# Fitting a nanobody to an acidic face of an acyl carrier protein

A leucine sits on a helix, flanked by aspartates and glutamates. This greasy spot in negatively charged surroundings marks our site on the bacterial polyketide-8 synthase acyl carrier protein.

Target: MKLNELIIETFVLSSDISVKDEQGPGDLPGWDSLGHLTLMNAIERVYSVSVDMEEMIAIETVLDIRALLTEKGISDF

Starting nanobody: DVQLQASGGGSVQAGGSLRLSCVASQNIDSRFVLGWYRQVPGSQRERVALIYQDTTAYAGSVEGRFTISRDNAKNSIYLQMNNLKPEDSAVYYCRASRRRLYWGQGTQVTVSS

The predicted pose of the binder on its target:
Amino acid sequence: MKLNELIIETFVLSSDISVKDEQGPGDLPGWDSLGHLTLMNAIERVYSVSVDMEEMIAIETVLDIRALLTEKGISDF
Amino acid sequence: DVQLQASGGGSVQAGGSLRLSCVASQNIDSRFVLGWYRQVPGSQRERVALIYQDTTAYAGSVEGRFTISRDNAKNSIYLQMNNLKPEDSAVYYCRASRRRLYWGQGTQVTVSS
């Protein structure tokens, strides 16, 4: 599953919305503190990775998520 | 620990340019997401520009006017700011992220009309 598709599904966004790499908590409907935790759990489930608390706090943008997935060995997201 | 030192702020008139620099105390390599944020007193820090490997991303309010770049040989991150507007006035912070967040001290940018 593509990361942008996962974000759209997690926050129940219109398929017309273009998710951009600089966006983060507060930039998309539903991406509040609870939404952030929900997204991190979805990432762990979909990509079979572990995201610890320090990493969750360090993620402030979609680009941070891409860097995290790359470092955890995920090549298709 | 990564320490970041930002510089290059100052006062300019609208339409002017500034270049911010940020030097890291340790090697920052391609695994880091690097960026510039800004903050006006009483507001949350705003994401301005990010760079990760060959990918850059910009806030819509600065796209086409600001350019982020990096020089790995100098452990440095830059923000070229052109066509500055009064709403660009803020304290600018450089940021590095890899598993943890590292923040530089702010540098003040003041744009007068």
């Amino acid at each position: 599953m593509k990361l942008n598709e996962l974000i759209i599904e997690t926050f129940v966004l219109s398929s017309d919305i273009s998710v951009k790499d600089e966006q983060g908590p507060g930039d998309l409907p539903g991406w509040d503190s609870l939404g952030h935790l929900t997204l991190m759990n979805a990432i762990e489930r979909v990509y079979s990775v572990s995201v610890d608390m320090e990493e969750m706090i360090a993620i402030e943008t979609v680009l941070d998520i891409r860097a995290l997935l790359t470092e955890k060995g995920i090549s298709d997201f | 620990d990564v320490q970041l030192q930002a510089s290059g702020g100052g006062s300019v008139q609208a339409g002017g340019s500034l270049r911010l620099s940020c030097v890291a105390s340790q090697n920052i390599d391609s695994r880091f997401v690097l960026g510039w944020y800004r903050q006006v007193p009483g507001s949350q820090r705003e994401r301005v520009a990010l760079i990760y490997q060959d990918t850059t991303a910009y806030a819509g309010s600065v796209e086409g006017r600001f350019t982020i770049s990096r020089d790995n040989a100098k452990n440095s991150i830059y923000l070229q700011m052109n066509n500055l507007k009064p709403e660009d006035s803020a304290v600018y912070y450089c940021r590095a992220s890899r598993r943890r967040l590292y923040w530089g001290q702010g540098t003040q940018v003041t744009v007068s009309s």

All structures and binding effects here are computed in silico, with nothing measured. Numbering runs sequentially along each chain instead of following an antibody scheme. Each round changes the parent, the best nanobody so far, and is compared with it.

## CDR3 and the acidic side chains

Problem: What would you expect from making R95Y, R100K and L101Y together?

Solution: Expect much weaker binding. In the parent, Arg95 forms salt bridges to the target's Glu60 and Asp64, Arg100 pairs with its Glu54, and Leu101 rests against its Ala58 and Glu60. Tyr95 removes a charge, Lys100 keeps one and Tyr101 adds bulk. The variant has no reliable pose, and no single change can be blamed.

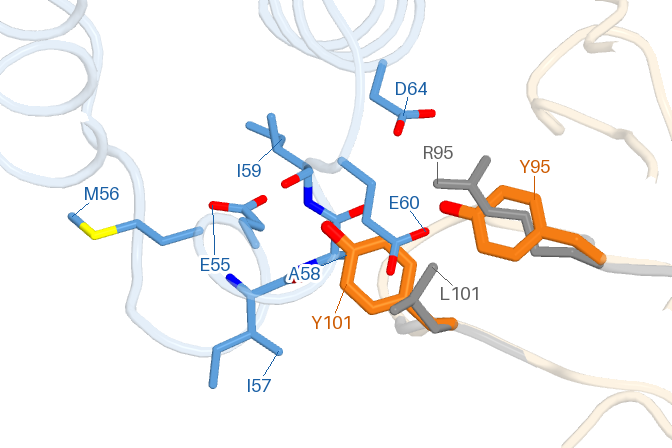
L101Y and R95Y overlaid on the parent's pose near Ala58, Glu60 and Asp64, with old side chains gray, new ones orange and target residues blue. Dashes in these pictures mark polar contacts in a single prediction; some don't hold up in repeat predictions, and the text doesn't count them.

Problem: What do L50P, R98Y and R99E do to affinity?

Solution: They lower predicted affinity sharply, leaving no dependable pose. The parent's Leu50 touches target residues Glu22, Thr61 and Leu63, while Arg98 pairs with Glu71 and Arg99 lies against Glu55. Proline could distort the strand, and the other changes make CDR3 less positive opposite an acidic surface.

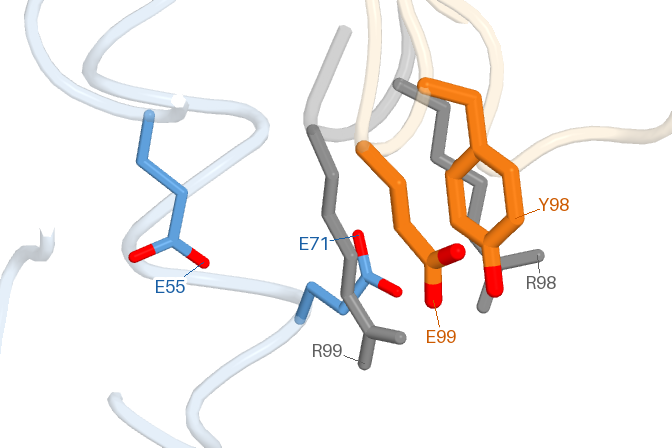
R99E and R98Y overlaid on the parent's pose beside target Glu55 and Glu71.

Problem: True or false: the R98V variant binds less tightly than the parent.

Solution: True, it is predicted to bind less tightly. Valine still touches the target's Glu71 but cannot make arginine's salt bridge, suggesting that charge matters here. The binder's Arg47 also loses contact with Gly24, and its Thr55 with Leu63.

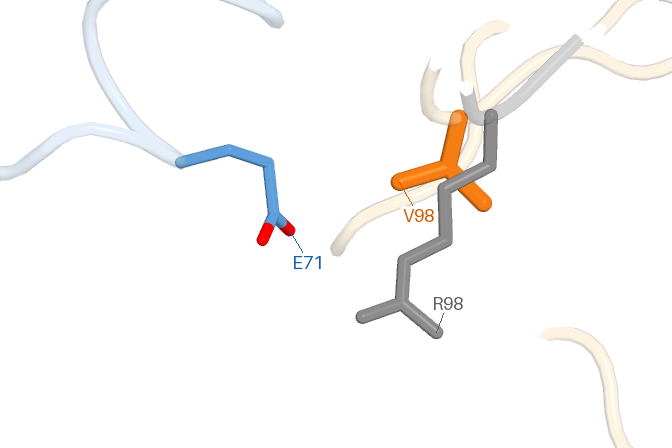
R98V next to target Glu71.

Problem: Say what R99Q does to the interaction.

Solution: It greatly loosens the modelled interaction. Arg99 lies against the target's Glu55 without a salt bridge, yet neutral glutamine leaves no credible pose. That contact alone hardly explains so large a loss.

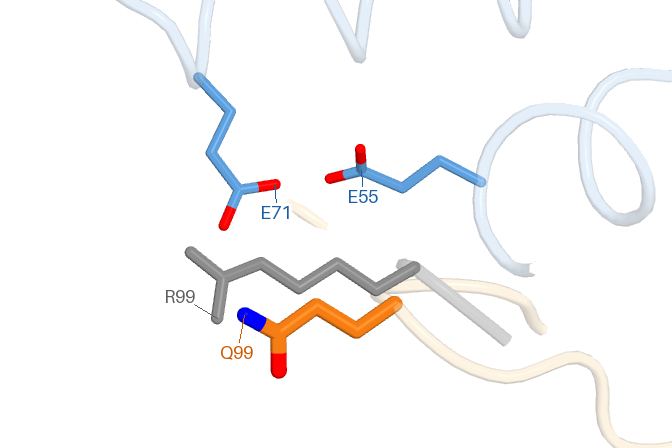
R99Q overlaid on the parent's pose near target Glu55 and Glu71.

Problem: Does R99H help or hurt?

Solution: It hurts predicted binding badly. A shorter, mostly neutral ring replaces the arginine beside the target's Glu55, and this variant cannot be placed reliably.

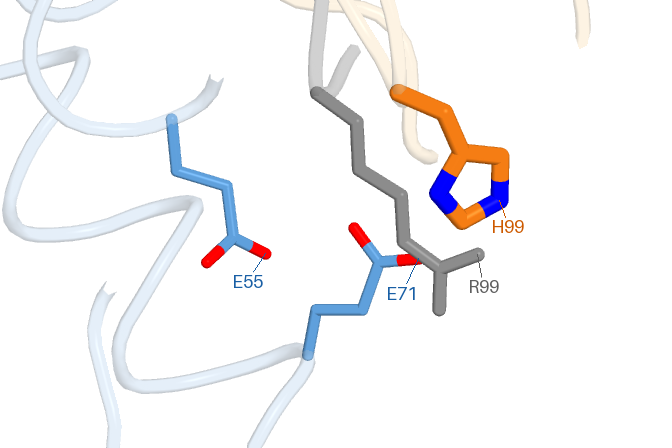
R99H overlaid on the parent's pose, with target Glu55 and Glu71.

## The Leu63 patch and its charged surroundings

Problem: Would an L50Y variant lose its grip?

Solution: Yes, its predicted grip loosens greatly. Leu50 reaches the target's Glu22, Thr61 and Leu63, whereas tyrosine keeps only Thr61, which the binder's Arg47 stops touching. The larger ring probably fits this space poorly.

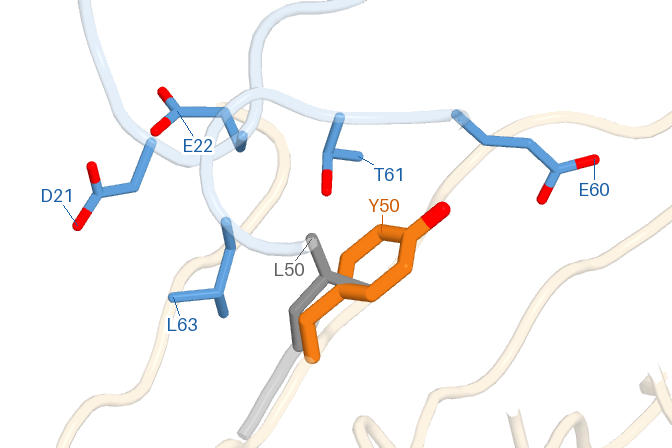
L50Y among target Glu22, Thr61 and Leu63.

Problem: What would you expect from R99M?

Solution: Expect weaker binding, likely. Methionine keeps arginine's contact with the target's Glu55 and adds Glu71, and the binder's Arg47 and Arg95 gain hydrogen bonds to the target backbone. However, Arg98 no longer nestles against Glu71, nor Leu101 against Glu60. New contacts need not add up to a better interface.

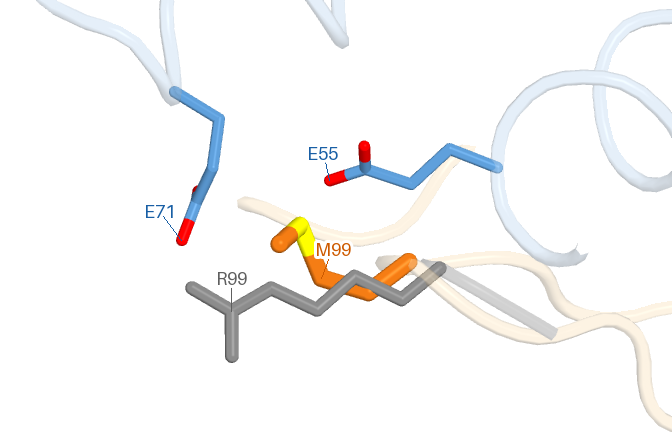
R99M with target Glu55 and Glu71.

Problem: What does I51Q do to affinity?

Solution: It lowers predicted affinity. Both side chains only graze the target's Leu63, so direct contacts explain little. The binder's Tyr37 loses its snug fit against Glu60, hinting at an indirect shift.

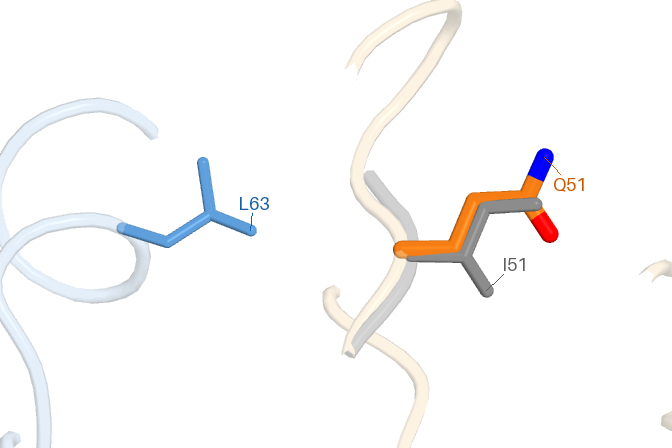
I51Q near target Leu63.

Problem: True or false: combining V33N, T55A and S97M gives looser binding than the parent's.

Solution: True, and the predicted loss is large. Asn33 trades valine's contacts with the target's Leu63 and Asp64 for a hydrogen bond to Asp64, and Ala55 nearly loses Leu63. Met97 reaches Ala58, which serine only brushes, while the binder's Arg47 shifts from Gly24 and Pro25 to Glu22. Uncovering Leu63 is a plausible cost, though no change is isolated.

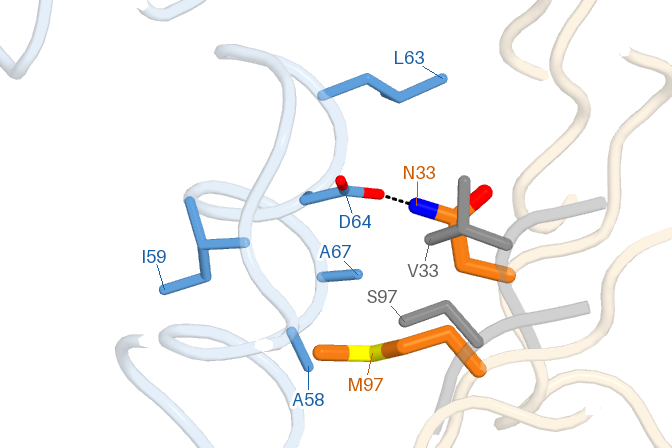
V33N and S97M near target Ala58, Leu63 and Asp64.

Problem: Say what R95N does to the interaction.

Solution: It severely loosens the modelled interaction, and no trustworthy pose remains. Asparagine lacks the length and charge that let Arg95 bridge the target's Glu60 and Asp64. This single change suggests that the bridge is an anchor.

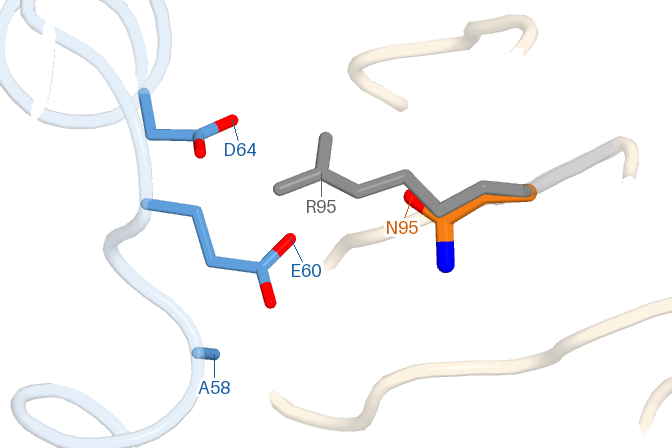
R95N overlaid on the parent's pose by target Glu60 and Asp64.

Problem: Do V33K, L50K and I51V together help or hurt?

Solution: They hurt predicted binding heavily, with no convincing pose. Positive charge might seem to suit this target, but Val33 and Leu50 both cover its nonpolar Leu63, where lysines may be costly to bury. Ile51 has little direct contact to lose.

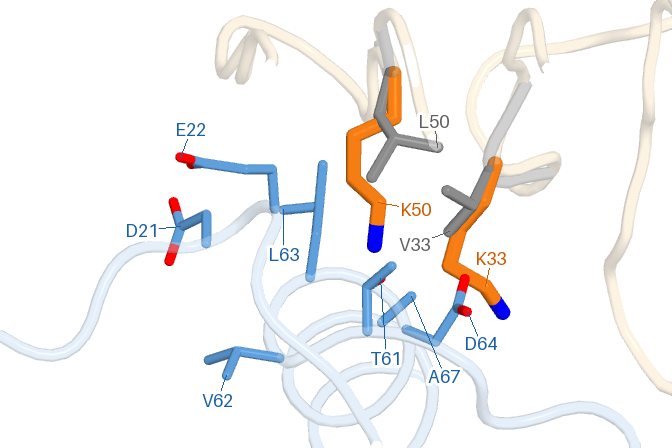
L50K and V33K overlaid on the parent's pose around target Glu22, Leu63 and Asp64.

## Along the helix to Thr70 and Glu71

Problem: Would a variant with Y52F, Y58F and R99H lose its grip?

Solution: No, its predicted grip tightens, and it becomes the parent. Phe52 keeps tyrosine's contacts with the target's Leu63 and Ala67 and adds Thr70. His99 hydrogen bonds to Glu55 and Glu71, where arginine only leans on Glu55. Position 58 still just skims Glu22. Since R99H alone fares badly, its effect seems to depend on one or both of the other changes.

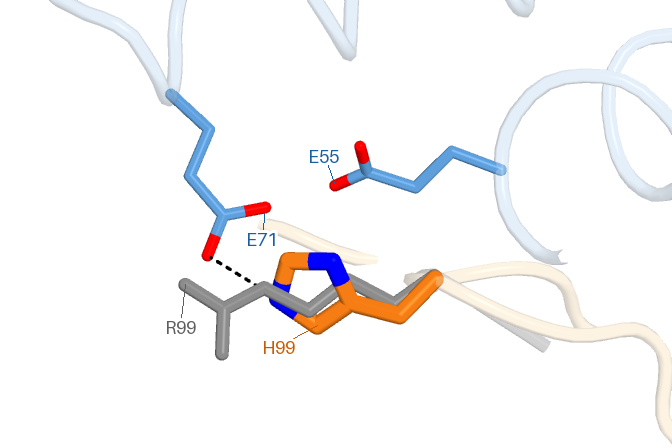
R99H alongside target Glu55 and Glu71.

Problem: What would you expect from V33I, F58Y and H99G on this parent?

Solution: Expect far weaker binding, with no reliable pose. Glycine removes the histidine ring from beside the target's Glu55 and Glu71, isoleucine could crowd Leu63, and Tyr58 restores a hydroxyl at the periphery. Their separate effects are unknown.

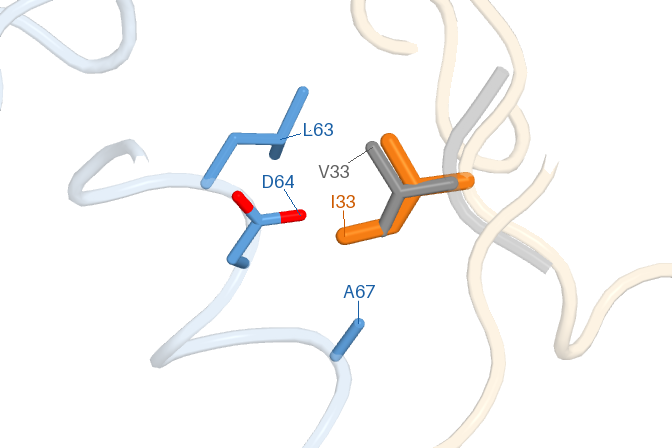
V33I beside target Leu63, Asp64 and Ala67.

Problem: What do F58L, S97E and R98T do to affinity?

Solution: They lower predicted affinity steeply, and the pose becomes uncertain. Thr98 cannot keep the salt bridge to the target's Glu71, and Glu97 puts an acid near its Asp64, where serine makes little contact. Either could contribute, as could shrinking the peripheral Phe58.

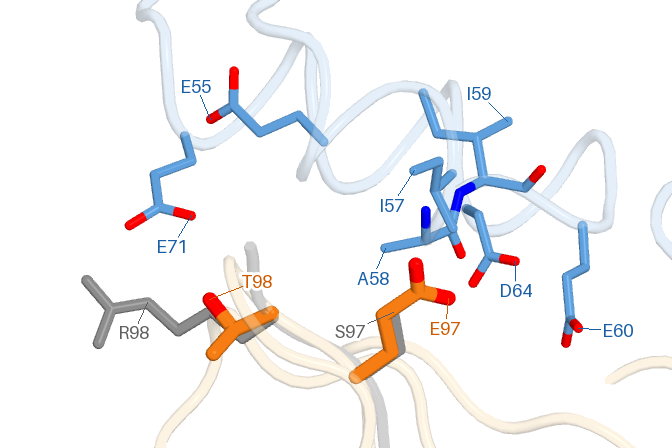
S97E and R98T overlaid on the parent's pose near target Glu60, Asp64 and Glu71.

Problem: True or false: the R31Y variant binds less tightly than the parent.

Solution: False; it is predicted to bind more tightly, and Tyr31 is carried forward. Arg31 scarcely reaches the target's Glu71, whereas tyrosine lies against Thr70 and Glu71. The binder's Arg47 gains a hydrogen bond to the Glu22 backbone, and His99 settles against Glu55. A well-seated ring apparently outweighs an unpaired charge.

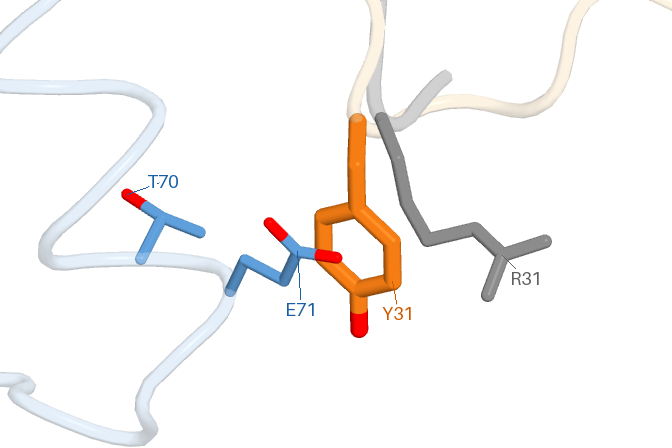
R31Y at target Thr70 and Glu71.

## Glu54 and the Ala67 surface

Problem: Say what R100G does to the interaction.

Solution: It loosens the modelled interaction. Arg100 lies along the target's Glu54 and forms a salt bridge with it, while glycine hardly reaches Glu54 or Ala58. The binder's Arg47 also slips off Gly24. Losing the ion pair is the likeliest cause.

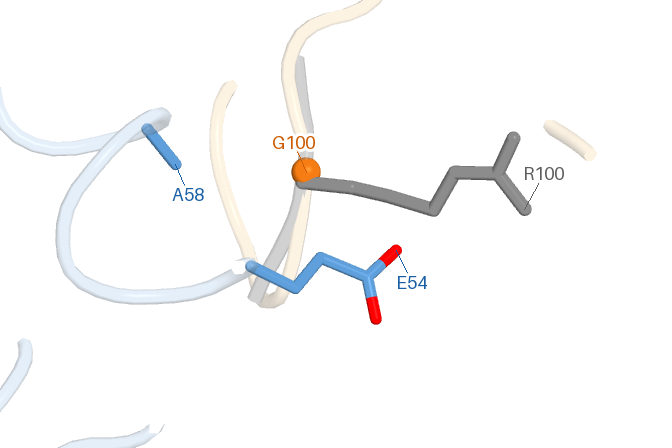
R100G near target Glu54 and Ala58.

Problem: Does F52N help or hurt?

Solution: It hurts predicted binding substantially. Phenylalanine spans the target's Leu63, Ala67 and Thr70, but small, polar asparagine reaches only Leu63. The binder's Leu50 gains contact with Glu22, while Tyr37 fits less closely against Glu60. This surface seems to need a broad nonpolar cover.

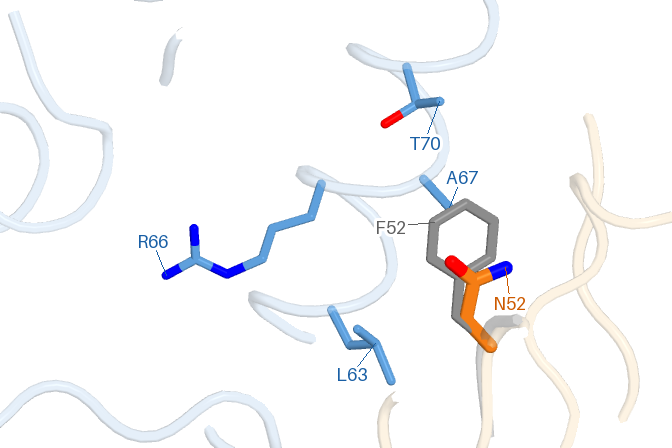
F52N facing target Leu63, Ala67 and Thr70.

## The whole interface

The best design carries R31Y, Y52F, Y58F and R99H. Its predicted binding is far better than the starting nanobody's, and its interface is modelled with confidence.

Final nanobody: DVQLQASGGGSVQAGGSLRLSCVASQNIDSYFVLGWYRQVPGSQRERVALIFQDTTAFAGSVEGRFTISRDNAKNSIYLQMNNLKPEDSAVYYCRASRHRLYWGQGTQVTVSS

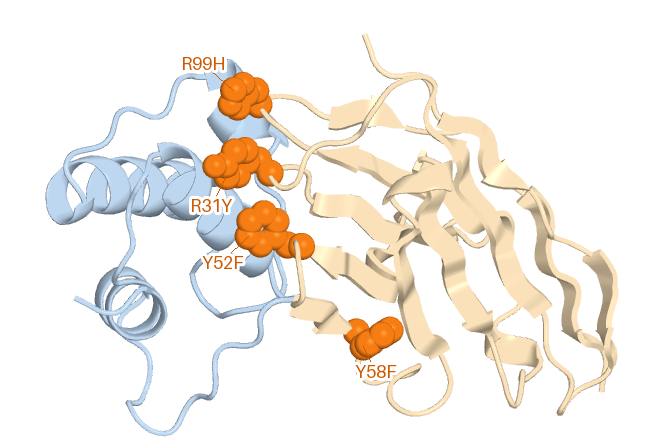
The final complex, with the target pale blue, the binder pale orange and the changed side chains as orange spheres.

The predictions favor a nonpolar center ringed by well-placed charges. The binder's Val33, Leu50, Thr55 and Phe52 cover the target's Leu63, with compact side chains at 33 and 50 and an aromatic ring at 52. Phe52 and Tyr31 extend that cover along the helix to Thr70.

Around this center, the models favor arginines that reach an acid: Arg95 to the target's Glu60 and Asp64, Arg98 to Glu71, and Arg100 to Glu54. The framework's Arg47 pairs with Asp27, and Tyr37 hydrogen bonds to Glu60, though neither is varied here. Position 99 depends on context, with histidine favored only in the company of Phe52 and Phe58.

The predictions argue against removing the paired CDR3 arginines, enlarging Leu50 to tyrosine, or putting a small polar residue at 52 or glutamine at 51. More tentatively, since the evidence comes from combined changes, they discourage acids in CDR3 and charged or polar replacements at 33 and 50, over the target's Leu63.